# Editing a minibinder against a Verrucomicrobiota four-helix bundle

The binder covered a mostly helical face of a four-helix bundle protein from Verrucomicrobiota, where small hydrophobic side chains lie among aromatic rings and arginines. The starting design was a 65-residue minibinder that met this face with two helices and their connecting loop.

Target sequence (possibly one domain of the protein): MEKPPLQTFVTWQKAVRLAAHLYRLSWAEEHRPQGEDLRREAMHLACAIAVAQVATPPDPSDWEMPLGGCAELYTRLHVAELSGALTEREARGLLGQCEELERHLQGVRRTPTRTAGPGADTTNGAWPAPRPRLRG

Starting binder: MTLKEIHKKYLAEMKEGEKQLNQTADDDKANGLTDDEFHSKIEKVLLKMHNISIDYVRSVKAKLA

Co-folded model of the target and the binder:
Amino acid sequence: MEKPPLQTFVTWQKAVRLAAHLYRLSWAEEHRPQGEDLRREAMHLACAIAVAQVATPPDPSDWEMPLGGCAELYTRLHVAELSGALTEREARGLLGQCEELERHLQGVRRTPTRTAGPGADTTNGAWPAPRPRLRG
Amino acid sequence: MTLKEIHKKYLAEMKEGEKQLNQTADDDKANGLTDDEFHSKIEKVLLKMHNISIDYVRSVKAKLA
């Protein structure tokens, strides 16, 4: 009965795994504020993906916010490695997750299909317009 | 609700979600959760926060319409 598309949405699932990874890391005391910022950025990225996924009508521009958040997190992870907050091994794992997430975000931007049918937008949120076929 | 009230509600709910994420991290450190338990707890909180984020965007759009 319920349709929990987020729990089955691979892109969101990858963002959740990235956030969980960051929430599980231990940070040296001098790097704790940076670690907290990384955690928060990953949490916000997962939320931004959820908002983009449910947007109606679907549009590739809906994914610019998550793509920007992913790029920012990727950059911050590089900075964290260079500053010593992350070991090379930790950074390699996290950067790899970001790269994989970015690839998925680019894919969904190219083909932003939703559970809401494509015809809904032309009626401002109503119906199956007089367009007989339709599906996509 | 006014836009100010919508923003205030959103910030309070997101702050509570962040607190729960941090509490989950602290619980893992103190009690040693399994990988699956930890992931499940983080995912559950993020699902709540995503709904908060969706509700916020929809509320703002409705107010500006």

All structures and binding effects here were computed, and none has been tested by experiment. Each trial was built on, and compared with, the best design so far, called the parent.

## Trial 1: L21M and F38R

Binder Leu21, in the first helix, touched target Tyr23 and Met43, while Phe38, in the second, lay against target Ala20, Tyr23 and Arg24. The thing to know about this pair is that it greatly weakened the predicted interaction. No reliable bound arrangement emerged. Arginine beside target Arg24 may have been repelled, but the edits were not tested separately.

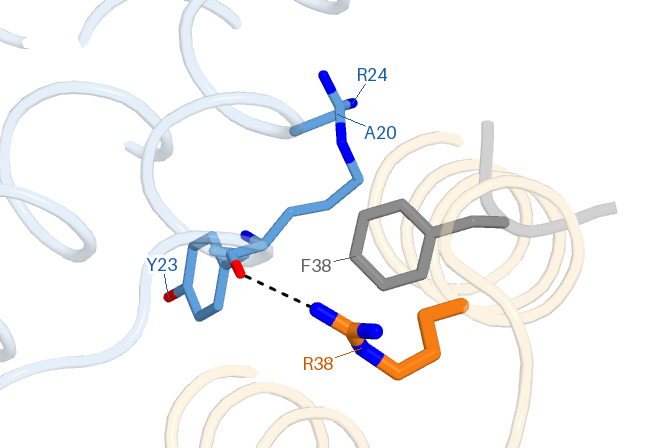
F38R near target Ala20, Tyr23 and Arg24, with the old side chain gray, the new one orange and target residues blue. Dashes in these pictures mark polar contacts in a single prediction; a bond that most other predictions lack is treated as absent in the text.

## Trial 2: L21H and H50Y

This trial again changed Leu21, along with second-helix His50, which touched target Leu6 and Ala50. The variant was predicted to bind far more loosely than the parent, and it had no dependable placement. A more polar residue at 21 or a larger ring at 50 could have been responsible.

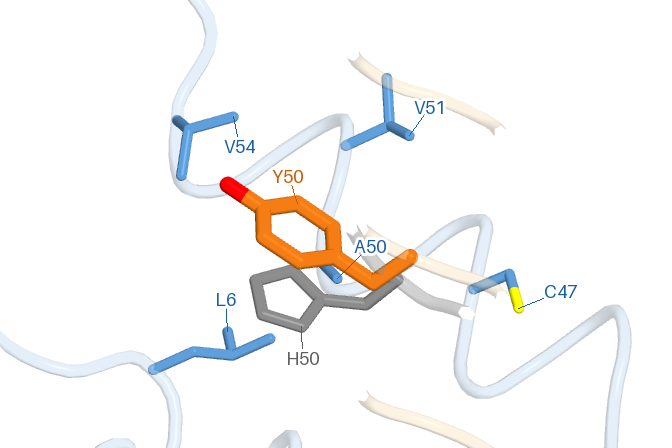
H50Y near target Leu6, Cys47, Ala50, Val51 and Val54.

## Trial 3: L47F

Binder Leu47, in the second helix, rested against target Gln7 and Trp12. L47F was binding-neutral in the prediction. Phenylalanine reached the same partners, so the extra bulk apparently fitted without adding anything useful.

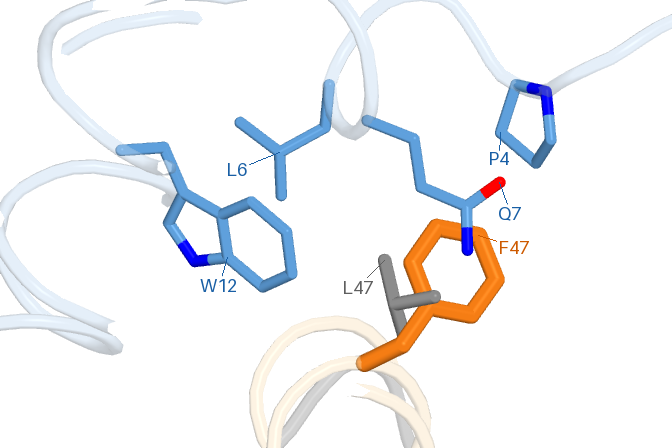
L47F near target Pro4, Leu6, Gln7 and Trp12.

## Trial 4: T34S

Thr34, in the binder's loop, only grazed target Arg24. The predicted outcome for T34S, relative to the parent, was a wash. Serine stayed just as peripheral, suggesting that threonine's methyl group contributed little.

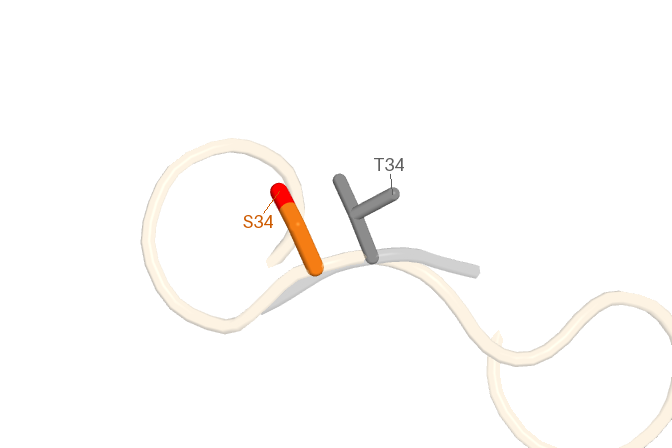
T34S, with no target residue close enough to be drawn.

## Trial 5: L21W

Here binder Leu21, lying against target Tyr23 and Met43, was changed alone. L21W sharply weakened the predicted interaction, leaving no trustworthy complex. The indole was probably too large for that space. All the replacements at 21 were consistent with a need for leucine's shape, though only this one was isolated.

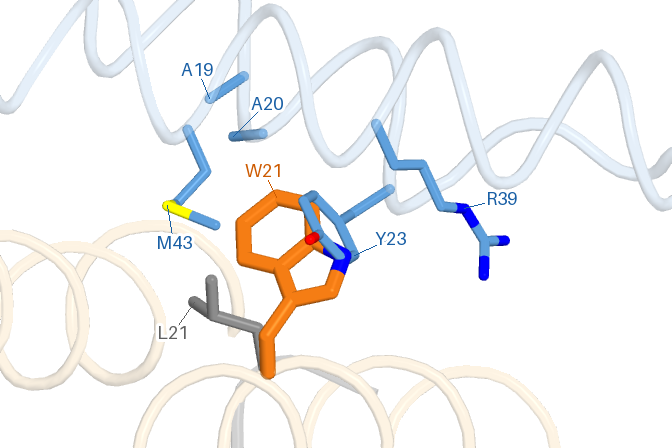
L21W laid onto the earlier design's pose, near target Ala19, Ala20, Tyr23, Arg39 and Met43.

## Trial 6: E18F

Binder Glu18, in the first helix, lay against target Arg40 and formed a salt bridge with it. The E18F variant was expected to bind much more loosely than the parent. It found no well-defined position on the target. Phenylalanine cannot balance arginine's charge, so the missing salt bridge was a likely cause.

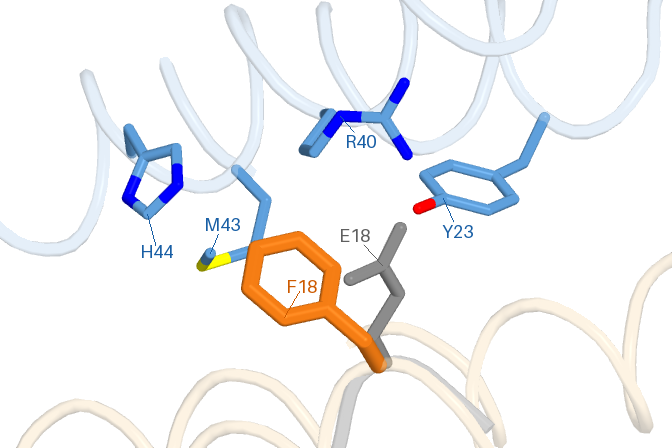
E18F near target Tyr23, Arg40, Met43 and His44.

## Trial 7: N22E

First-helix Asn22 made only glancing contact with target Tyr23 and Arg39. N22E was computed to be binding-neutral. Glutamate did settle against Tyr23 and form a salt bridge with Arg39. The cost of stripping water from those charges may have cancelled the benefit.

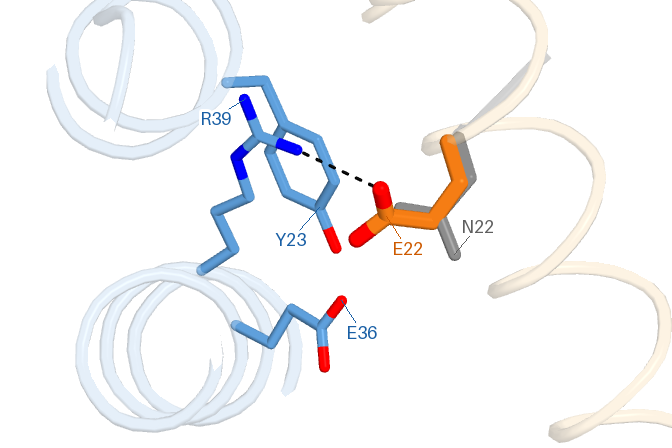
N22E near target Tyr23, Glu36 and Arg39.

## Trial 8: F38W and L47Q

Binder Phe38 sat against target Ala20, Tyr23 and Arg24, and Leu47 against target Gln7 and Trp12. The predicted outcome for this pair was a clear gain over the parent, and both edits were carried forward.

Trp38 kept the old contacts and added a hydrogen bond to the backbone of Ala20, which phenylalanine's ring cannot make. Gln47 touched only Trp12. Elsewhere, binder Met14 reached target Met43, while Ala25 lost target Tyr23, His39 lost target Val16 and Glu43 lost target Trp12. The new hydrogen bond is a plausible explanation, but neither edit was made alone.

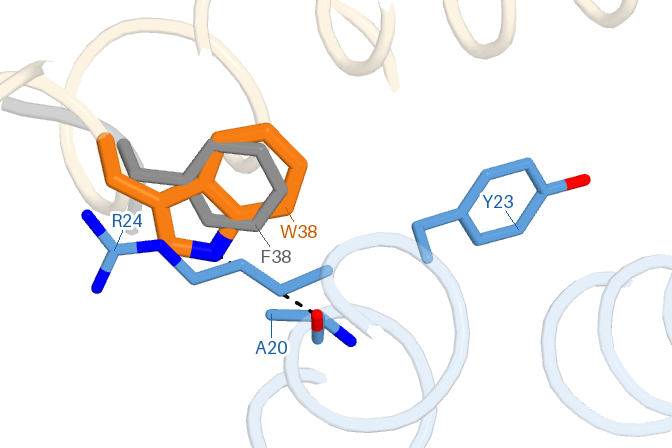
F38W near target Ala20, Tyr23 and Arg24.

## Trial 9: L46P

Binder Leu46, midway along the second helix, touched target Met43. The main point about L46P is that it severely weakened the predicted interaction. Proline still reached Met43 and also target Val16, but binder Met14 lost Met43 and Glu43 lost Val16. Proline lacks the backbone NH that a helix needs, so it probably distorted the binding surface.

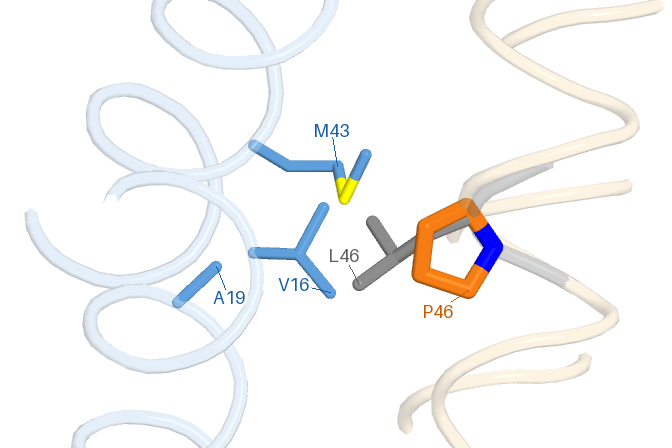
L46P near target Val16, Ala19 and Met43.

## Trial 10: D35S

Binder Asp35, at the start of the second helix, formed a salt bridge with target Arg24. The D35S variant was predicted to bind far more loosely than the parent. Uncharged serine hardly reached the arginine, which suggests that this charge pair was an important anchor.

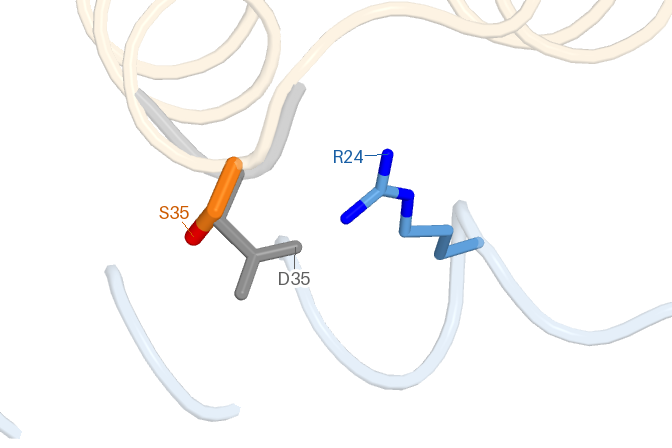
D35S near target Arg24.

## Trial 11: K29R and T34W

Binder Lys29, late in the first helix, sat near the like charge of target Arg39, and loop residue Thr34 skimmed target Arg24. Together the edits were a heavy loss for predicted binding. The complex could not be modelled convincingly. Arginine retained the positive charge and tryptophan may have crowded the loop, but their effects could not be separated.

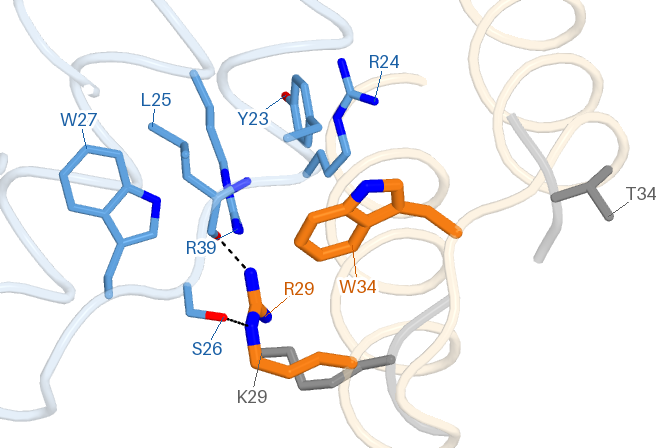
K29R and T34W near target Tyr23, Arg24, Ser26, Trp27 and Arg39.

## Trial 12: Q47L and R58L

Binder Gln47 touched target Trp12, while Arg58, late in the second helix, brushed target Val54. The predicted outcome against the parent was a loss. Leu47 regained target Gln7 and binder Glu43 regained Trp12, while Leu58 had no lasting target contact. These contacts do not explain the decline, which could have come from either edit.

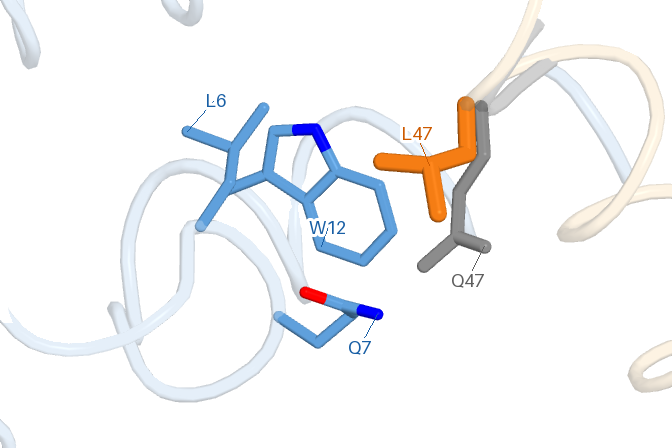
Q47L near target Leu6, Gln7 and Trp12.

## Trial 13: T34W and V57I

Binder Thr34 lay at the fringe of target Arg24, and second-helix Val57 rested on target Val51. This pair greatly weakened the predicted interaction, and no credible binding mode remained. Tryptophan at 34 was shared with trial 11, so bulk in the loop is the natural suspect, although it was never tested alone.

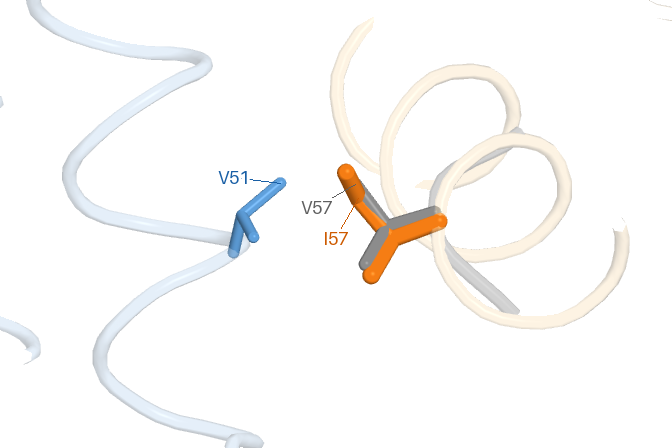
V57I laid onto the earlier design's pose, near target Val51.

## Trial 14: D28W and D35Y

Binder Asp28, late in the first helix, and Asp35 both formed salt bridges with target Arg24. The variant was expected to bind far more loosely than the parent, and its placement was unresolved. Losing the acids probably left Arg24 without charge partners. Trial 10 supports that reading for Asp35, but Asp28's share remained unknown.

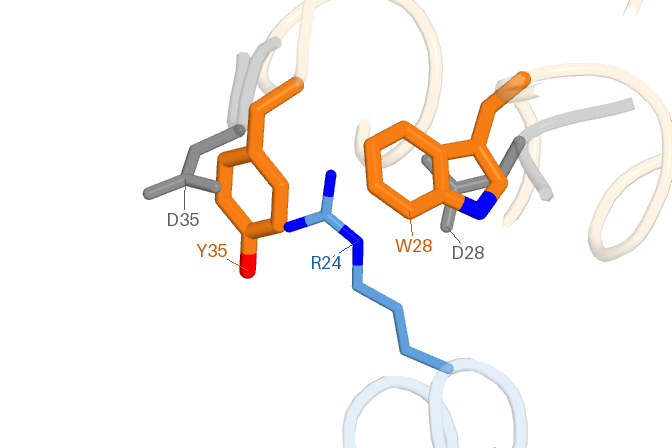
D28W and D35Y laid onto the earlier design's pose, near target Arg24.

## Trial 15: H50S

In the current parent, binder His50 hydrogen-bonded to target Trp12 and pressed against Trp12, Ala46, Cys47 and Ala50. H50S was a large gain for predicted binding and was carried forward.

Serine kept the hydrogen bond while shedding the packing contacts, and binder Glu43 again lay against Trp12. The histidine ring may have been crowding this spot, whereas a small hydroxyl could make the bond and let the helix settle. That would also fit the poor showing of the Tyr50 variant in trial 2, although it carried another edit.

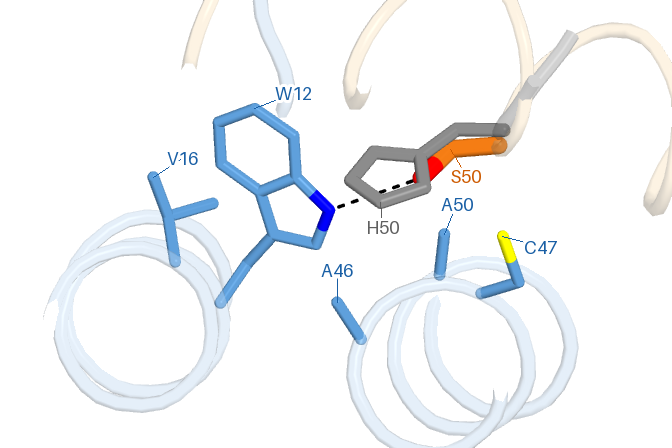
H50S near target Trp12, Val16, Ala46, Cys47 and Ala50.

## Trial 16: L11F

Binder Leu11, in the first helix, had no persistent contact with the target. The computed outcome for L11F, compared with the parent, was a wash. Phenylalanine made no stable contact either, as one would expect outside the interface.

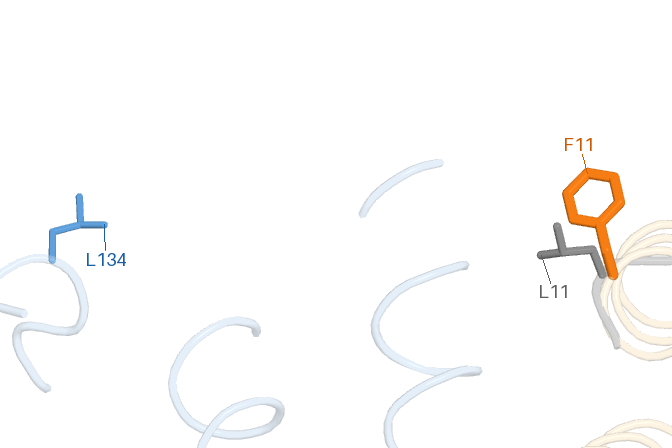
L11F near target Leu134.

## Trial 17: W38Y and V57S

Binder Trp38 touched target Ala20, Tyr23 and Arg24 and hydrogen-bonded to the Ala20 backbone, while Val57 touched target Val51. These edits left the predicted interaction essentially unchanged.

Tyr38 hydrogen-bonded to the backbones of Ala20 and Arg24 and packed against both. It lost Tyr23, which binder Ala25 picked up, and Ser57 scarcely reached Val51. Tyrosine seemed able to stand in as an aromatic hydrogen-bond donor, though the edits might have offset each other.

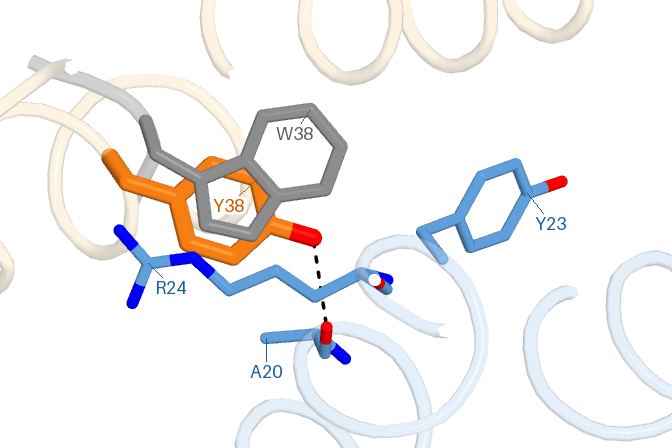
W38Y near target Ala20, Tyr23 and Arg24.

## Trial 18: Q47M and Y56H

Binder Gln47 lay against target Trp12, and second-helix Tyr56 made no regular target contact. The variant was predicted to bind on par with the parent. Met47 extended to target Leu6 and Gln7 as well as Trp12, while His56 stayed out of the interface. As in trial 3, more hydrophobic bulk at 47 brought no evident benefit.

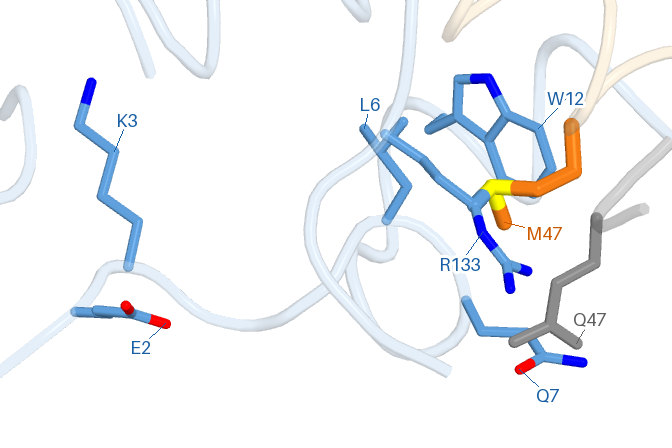
Q47M near target Leu6, Gln7 and Trp12.

## The final design

The best design came from trial 15 and carried F38W, L47Q and H50S. It was predicted to bind far better than the start, with a well-defined modelled interface.

Final binder: MTLKEIHKKYLAEMKEGEKQLNQTADDDKANGLTDDEWHSKIEKVLQKMSNISIDYVRSVKAKLA

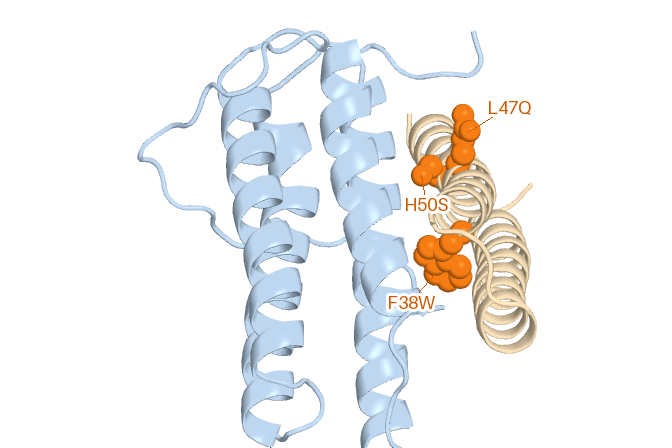
The final complex, with the target pale blue, the binder pale orange and side chains that differ from the start as orange spheres.

## What this target wants from a binder

The predictions favored acids facing the target's arginines: binder Glu18 for Arg40, and Asp35, accompanied by Asp28, for Arg24. An added salt bridge to target Arg39 gave no advantage.

They also favored a fitted hydrophobic center, with binder Leu21 against target Tyr23 and Met43, and Leu46 against target Val16 and Met43. Position 38 appeared to suit an aromatic able to hydrogen-bond to the target's Ala20 backbone, either tryptophan or tyrosine. At 50, the preference was for a small polar side chain, serine, bonding to target Trp12. Position 47 was comparatively permissive.

The changes to avoid, by these predictions, were removing the acid at 18 or 35, putting tryptophan at 21, placing proline at 46 and keeping histidine's ring at 50. Arginine at 38 and tryptophan at 34 were also suspect, though seen only alongside other edits.